# A nanobody against Immunity protein 70

The starting design is a 117-residue nanobody that sets all three of its binding loops, the CDRs, against the bacterial Immunity protein 70.

Target: MSVGLMVGYNWWTIGEGSLFNSFFSTIFIRLENNEWGSRYPVIMNKLYWGDVPFESVERGIEELLSIIEELKKFLPQDVIWDFEDLSLTPPWGNNIAEHITNLSHYFITSSGKDLIEVLLTSFRFALEHGQNVSVKSI

Starting nanobody: QVQLQESGGGLVQAGGSLRLSCKASGITLSYYFTTWYRQAPGKERELVALINPGGNTETVDSVKGRFTISRDNVQNTVYLEMNNLKPEDTAVYYCNAQRNSWGPEYWGQGTQVTVSS

The predicted pose of the binder on its target:
Amino acid sequence: MSVGLMVGYNWWTIGEGSLFNSFFSTIFIRLENNEWGSRYPVIMNKLYWGDVPFESVERGIEELLSIIEELKKFLPQDVIWDFEDLSLTPPWGNNIAEHITNLSHYFITSSGKDLIEVLLTSFRFALEHGQNVSVKSI
Amino acid sequence: QVQLQESGGGLVQAGGSLRLSCKASGITLSYYFTTWYRQAPGKERELVALINPGGNTETVDSVKGRFTISRDNVQNTVYLEMNNLKPEDTAVYYCNAQRNSWGPEYWGQGTQVTVSS
Repeated sequence: MSVGLMVGYNWWTIGEGSLFNSFFSTIFIRLENNEWGSRYPVIMNKLYWGDVPFESVERGIEELLSIIEELKKFLPQDVIWDFEDLSLTPPWGNNIAEHITNLSHYFITSSGKDLIEVLLTSFRFALEHGQNVSVKSI
Repeated sequence: QVQLQESGGGLVQAGGSLRLSCKASGITLSYYFTTWYRQAPGKERELVALINPGGNTETVDSVKGRFTISRDNVQNTVYLEMNNLKPEDTAVYYCNAQRNSWGPEYWGQGTQVTVSS
């Protein structure tokens, strides 16, 4: 199942829903210490659900910037593929590009872009245009 | 095998109260967005209340102040406490669990709530 972000009529490609879920799984386990939404309520409750109201967009940007800084502290092998089953691993295993040295730049969209940068770009666009951010599946 | 089992429905007079339960097996509800929906005869199914993995809740305006959603993580059960019931609340109430709006979704079979005037 493929997903992307919609802001008004503008689209940003993410890719496989399982990849996007691993981003949230990693935040939950590594950054929130198994306490869902305790540090990043906009990302974990609104974006993960699939709809970030405009009123939450600015806070979401602040949360994403903090997530980037915290994820620099983790190695690629620290990724959590699925918070519901910690025995699952990414389908690419340890086949990770040499330049990816930590989790802050580990998540790559199906179009080859940094996932967190795509999120920041879409949120900043939404903030500038007074719009919500929605997750849509294809 | 995932199952959601609703209970607690029935016939009640206007102004009365009921508590619905949604007990889950095969999934852990604290990882899920759990939603109560209702469907009156001839109408579209509508969202009533939602509780997220972190325990935060939302209710629709038509039931705000009268209905409360909650979760017991030990019993793996989500509740809908319904107070000051009105005939307009008559519907089949369904429990739904989703990880998110673009992920896996599970439904209970529903429980009938009938409010007499």

Numbering runs sequentially along each chain, not by an antibody scheme. CDR1 touches the target's Phe83 and Glu84, and its Phe33 rests on the target's helical Asn45, Tyr48 and Trp49. CDR2 makes polar contacts with target Asn45 and Lys46. CDR3 reaches from the target's acidic loop, at Asp82 and Glu84, to a largely hydrophobic patch around Phe20.

All structures and binding changes here are computed predictions, not laboratory observations. Each mutant is built on and compared with the working design, the best so far.

## The edges of the loops

If only improved binding counts, does G55D+N56Y qualify?

Result: It qualifies; predicted binding goes up. In CDR2, Asn56 only grazes target Asn45, whereas Tyr56 lies against it and hydrogen-bonds to target Lys46. Position 55 has no lasting contact as glycine or aspartate, and the binder's Trp102 slips off target Asn21. Tyrosine's reach and hydroxyl offer a plausible explanation, though the substitutions are not separated. Both enter the working design.

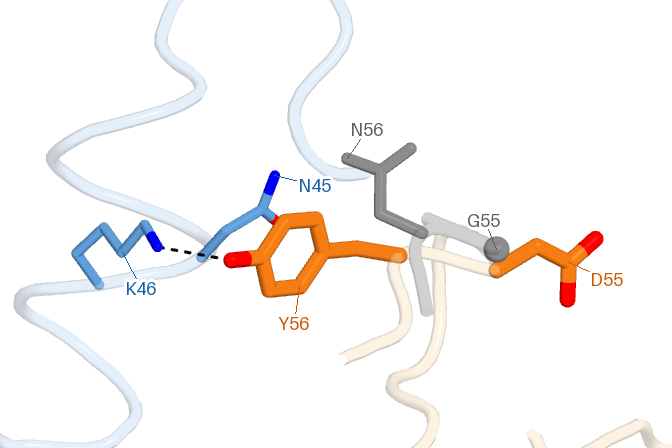
G55D+N56Y beside target Asn45 and Lys46, with old side chains in gray, new ones in orange and target residues in blue. Dashes in these pictures mark polar contacts in a single prediction; only those that persist from model to model count as bonds in the text.

Does I27R affect how the nanobody binds?

Result: It seems to: modelled binding weakens sharply. Ile27 in CDR1 has no stable contact with the target. Arg27 forms a salt bridge to target Glu84, and the binder's Arg99 gains packing on that glutamate. These contacts do not explain the loss; perhaps isoleucine supports the loop's shape. Ile27 stays.

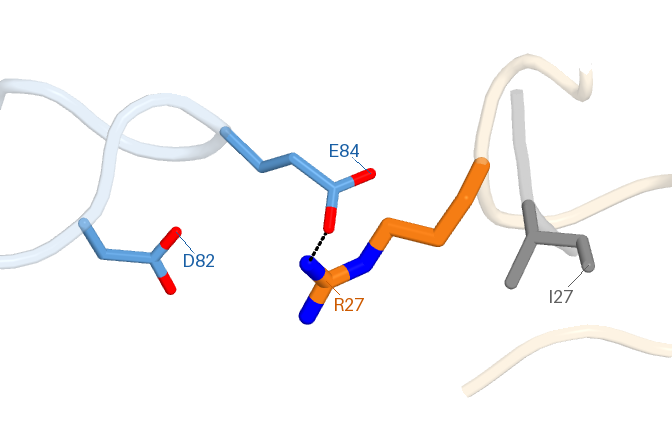
I27R with target Asp82 and Glu84.

Is G103S a gain-of-affinity substitution?

Result: Yes, predicted affinity improves. Neither glycine nor serine at this CDR3 position holds on to the target. The binder's Arg99 gains packing on target Glu84, but that also happens with I27R, so it explains little. Serine may restrain a flexible backbone next to the binder's Trp102. It joins the working design.

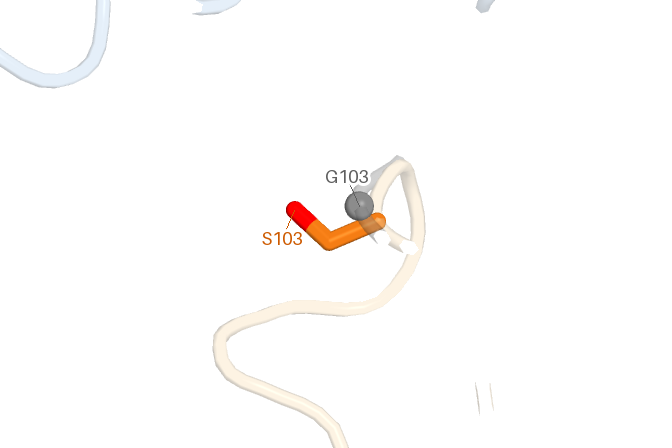
G103S, with no target residue near enough to draw.

## CDR3 and the acidic loop

Does Y56F+R99M make the cut as an improvement?

Result: It doesn't; computed binding drops steeply. Met99 still lies against target Phe83 and Glu84 but cannot make arginine's salt bridges to Asp82 and Glu84. Phe56, lacking the hydroxyl, loses both target Asn45 and Lys46, and the binder's Glu58 lets go of Lys46 too. Either site could be responsible, and neither substitution is kept.

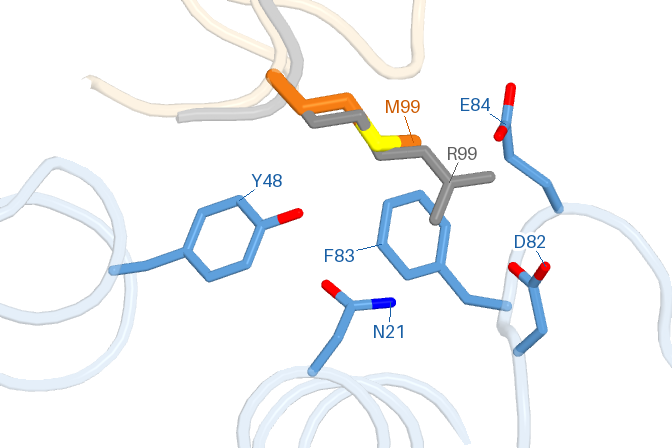
R99M with target Tyr48, Asp82, Phe83 and Glu84.

Does R99Y+N100S make a difference to binding?

Result: It appears to: predicted binding is far weaker. The pair removes the charge facing the target's acidic loop and shortens Asn100, which hydrogen-bonds to target Tyr48 and nestles against Tyr48 and Trp49. The mutant cannot be placed reliably on the target, so its contacts are unknown. The working design stands.

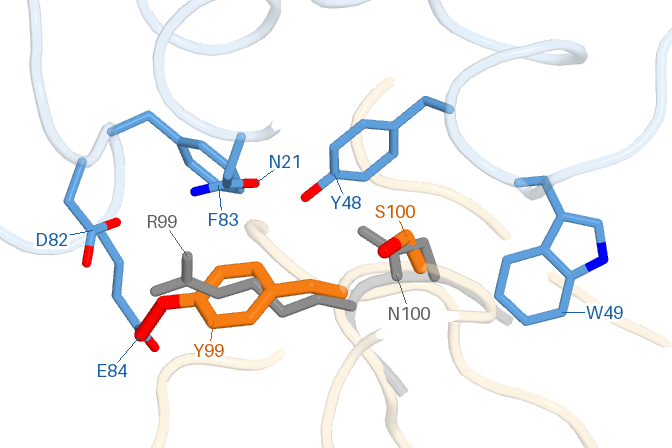
R99Y+N100S with target Tyr48, Trp49, Asp82 and Glu84.

## CDR1 against the helix

Does Y32R+F33L raise affinity?

Result: No, it greatly reduces modelled affinity. Arg32 makes a salt bridge with target Glu84, which Tyr32 only brushes in the working design. Leu33 keeps phenylalanine's contact with target Trp49 but misses Tyr48, and the binder's Ser101 loses its packing on Trp49. The new charge pair may not compensate for thinner aromatic packing. The pair is dropped.

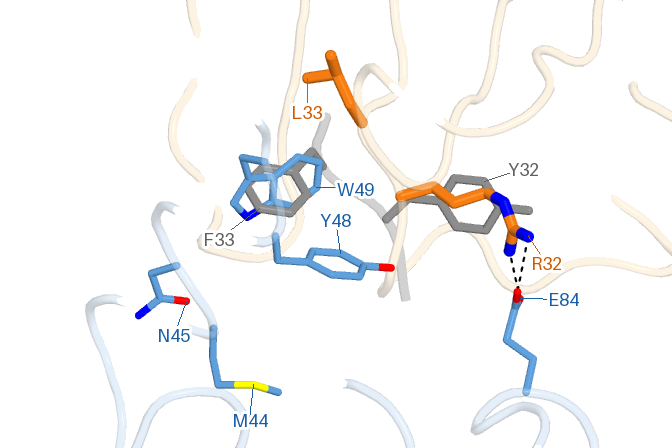
Y32R+F33L with target Tyr48, Trp49 and Glu84.

With room only for better binders, does Y32F+F33S earn a place?

Result: It doesn't; predicted binding falls a long way. Phe32 skims target Glu84 much as tyrosine does, while little Ser33 touches Trp49 but not Tyr48. The binder's Asn100 loses packing on target Trp49, Ser101 loses a hydrogen bond to its backbone, and Asn52 shifts its bond to the backbone of target Asn45. Both mutants suggest that Phe33's ring supports its neighbours, although position 32 changes each time. Tyr32 and Phe33 remain.

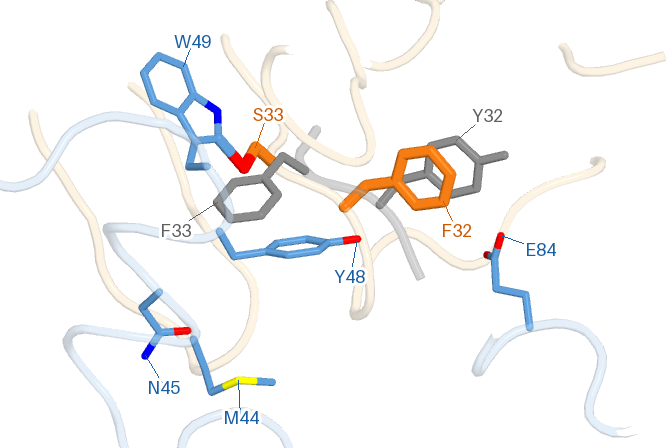
Y32F+F33S with target Asn45, Tyr48, Trp49 and Glu84.

## CDR3 and its neighbours

Does N100T+S101E alter binding?

Result: It seems to: computed binding is much weaker. In the working design, Asn100 holds target Tyr48 and Trp49, while Ser101 hydrogen-bonds to the Trp49 backbone. The mutant has no trustworthy pose. A branched threonine and a long, charged glutamate may fit this close approach poorly, but that is conjecture. Neither is adopted.

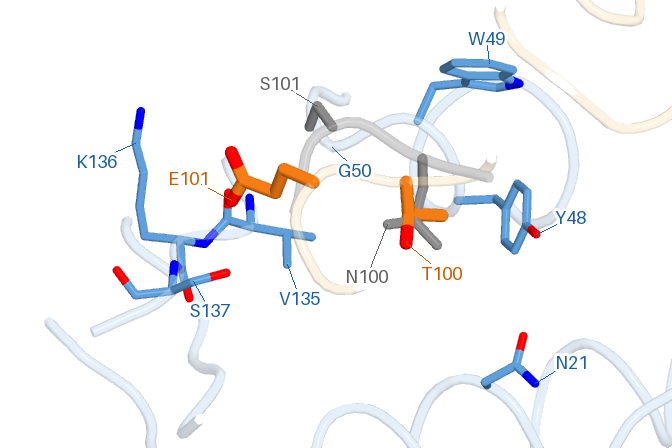
N100T+S101E with target Tyr48, Trp49 and Gly50.

Is Y31I+R99K a gain-of-affinity pair?

Result: No, predicted affinity is greatly reduced. Ile31 in CDR1 meets target Phe83 and Glu84, as tyrosine does. Lys99 keeps the salt bridge to target Glu84 but loses Asp82 and the packing on Phe83. Arginine's broad, forked tip may span the acids better than lysine's amine, though Y31I could also contribute. The working design is unchanged.

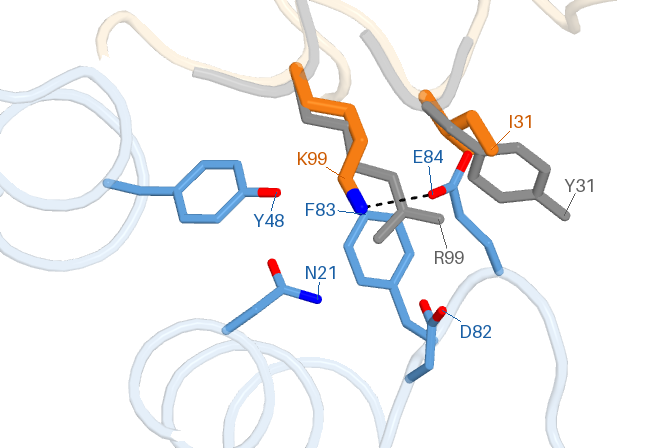
Y31I+R99K with target Asp82, Phe83 and Glu84.

Does R99F qualify as an improvement?

Result: It doesn't; modelled binding goes far down. Phe99 preserves the packing on target Phe83 and Glu84 but gives up the salt bridges to Asp82 and Glu84. This lone substitution is the clearest sign that bulk cannot stand in for charge here. Arg99 is retained.

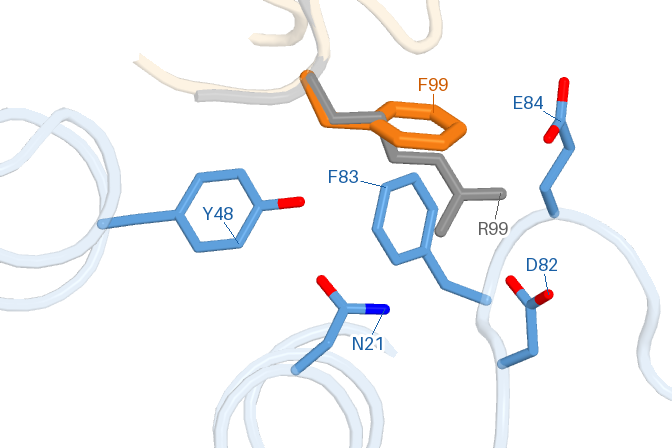
R99F with target Asp82, Phe83 and Glu84.

Does S101T+P104E affect the interaction?

Result: It seems to: predicted binding improves. Thr101 keeps serine's packing on target Trp49 and its hydrogen bonds to that backbone. Position 104 stays clear of the target as proline or glutamate. Elsewhere, the binder's Phe33 gains contact with target Asn45, and Arg99 with target Tyr48. The loop may be seated more snugly, though neither substitution can be credited alone. Both are carried forward.

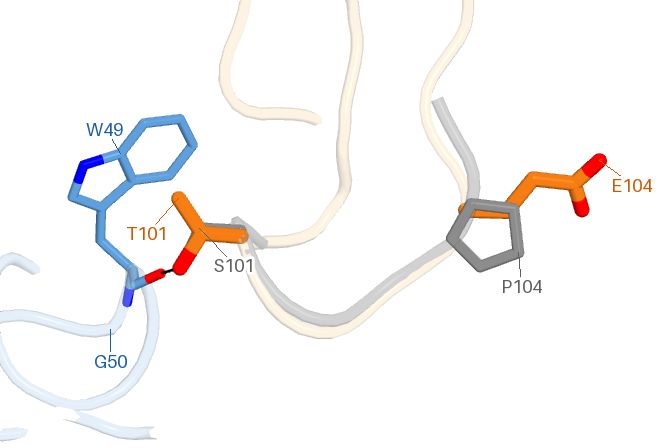
S101T+P104E with target Trp49 and Gly50.

Does L50V+W102Y bring a gain in affinity?

Result: No, computed affinity drops heavily. Trp102 covers target Val3, Gly17, Phe20, Asn21, Phe24, Tyr48 and Val135. The smaller Tyr102 keeps the hydrogen bond to the Tyr48 backbone, but packs only against Val3, Phe20, Val135 and now Gly50. In CDR2, Val50 falls short of target Trp49, which leucine reaches. The binder's Phe33 and Tyr56 also lose packing on target Asn45, and Arg99 on Tyr48. Both smaller side chains probably leave gaps, and the pair is set aside.

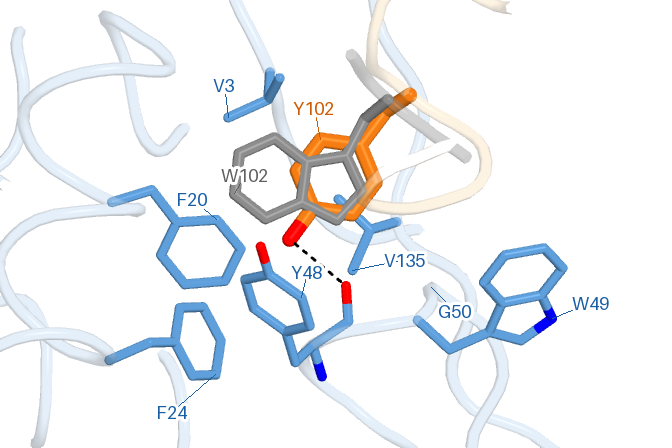
W102Y with target Val3, Phe20, Phe24, Tyr48 and Val135.

## CDR2 and the aromatic contacts

If only gains are worth keeping, does Y56H qualify?

Result: It doesn't; predicted binding declines sharply. His56 keeps neither tyrosine's packing on target Asn45 nor its hydrogen bond to Lys46. Together with the asparagine and phenylalanine seen here, this suggests that the site favors a long ring with a polar tip. Tyr56 stays.

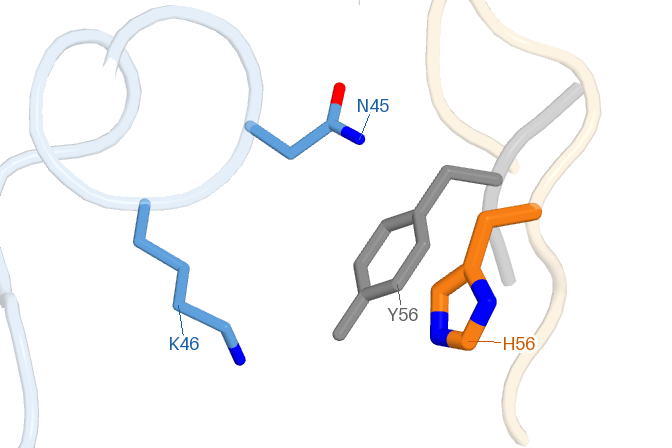
Y56H with target Asn45 and Lys46.

Does N52M change how well the nanobody binds?

Result: Apparently so: modelled binding is far poorer. Asn52 hydrogen-bonds to target Asn45, while nonpolar Met52 finds no lasting partner. The binder's Tyr32 gains packing on target Glu84, but Tyr56 and Asn100 lose their hydrogen bonds to target Lys46 and Tyr48, respectively. The small amide may help align the wider interface, and it is kept.

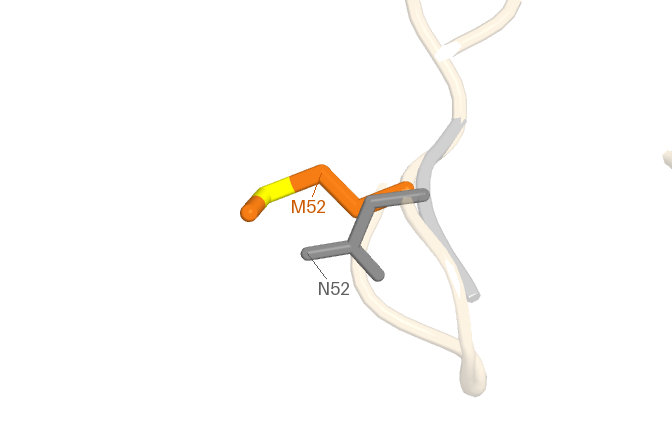
N52M, with the old binder overlaid on the new pose and no target residue near enough to draw.

Is G54P+N100R an affinity-raising pair?

Result: No, predicted affinity is much lower. Gly54 in CDR2 only brushes target Trp36, while Asn100 sits against target Tyr48 and Trp49. No dependable pose emerges to show the new contacts. Proline could strain the turn, or arginine could crowd the rings. Neither is taken up.

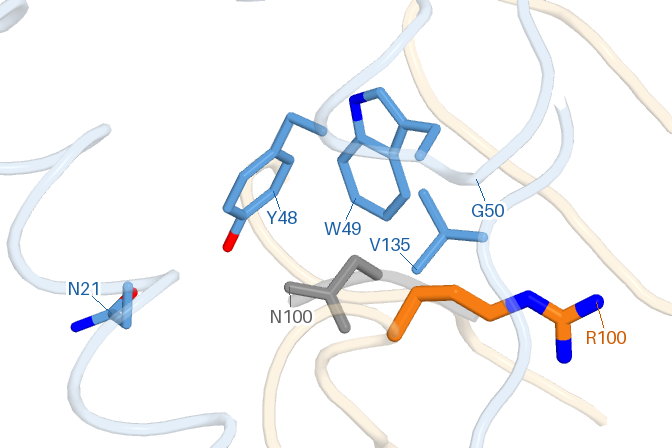
N100R with target Tyr48, Trp49 and Gly50.

Does Y31R+W102F clear the bar for better binding?

Result: It doesn't; computed binding falls steeply. Arg31 replaces a ring resting on target Phe83 and Glu84. Phe102 is smaller than tryptophan and lacks its ring NH, the likely donor to the target's Tyr48 backbone. The pose is too uncertain to assign a cause, and the working design is left as it is.

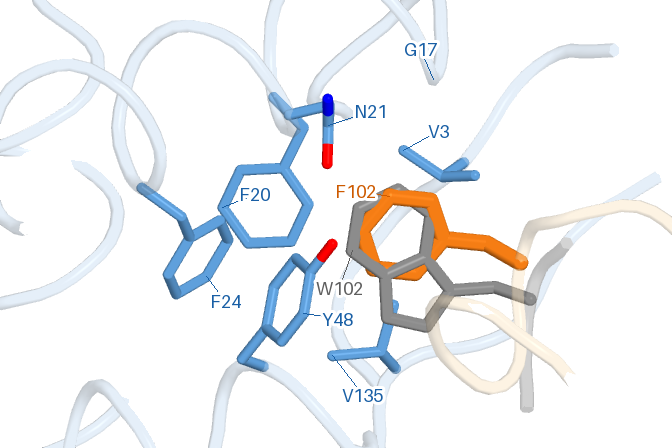
W102F with target Val3, Phe20, Phe24, Tyr48 and Val135.

## What the target wants

The best design carries G55D+N56Y+S101T+G103S+P104E. It is predicted to bind far better than the start, with a confidently modelled interface.

Final nanobody: QVQLQESGGGLVQAGGSLRLSCKASGITLSYYFTTWYRQAPGKERELVALINPGDYTETVDSVKGRFTISRDNVQNTVYLEMNNLKPEDTAVYYCNAQRNTWSEEYWGQGTQVTVSS

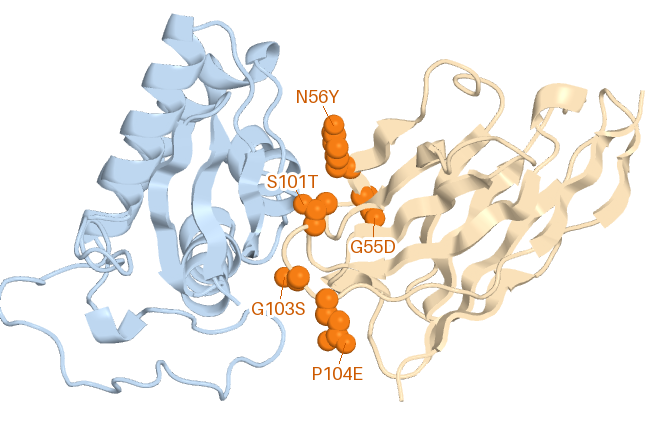
The whole final complex, with the target pale blue, the binder pale orange and side chains that differ from the start as orange spheres.

The predictions favor surrounding the target's Tyr48 and Trp49 with the binder's aromatic Phe33, aliphatic Leu50, polar Gln98 and Asn100, and a small hydroxyl-bearing residue at 101, with Trp102 filling the neighbouring hydrophobic patch. Much of that evidence comes from paired substitutions. Single substitutions give firmer support to Arg99 facing target Asp82 and Glu84, Asn52 facing target Asn45, and Tyr56 reaching target Asn45 and Lys46, where the binder's Glu58 adds a salt bridge. Away from direct contact, they favor Ile27 and Ser103.

The predictions argue against shrinking the large rings, stripping charge or hydrogen-bonding groups from these sites, and replacing Asn100, although it is never changed alone. They also discourage adding arginine to CDR1 just to reach target Glu84, since those new salt bridges come with much weaker predicted binding.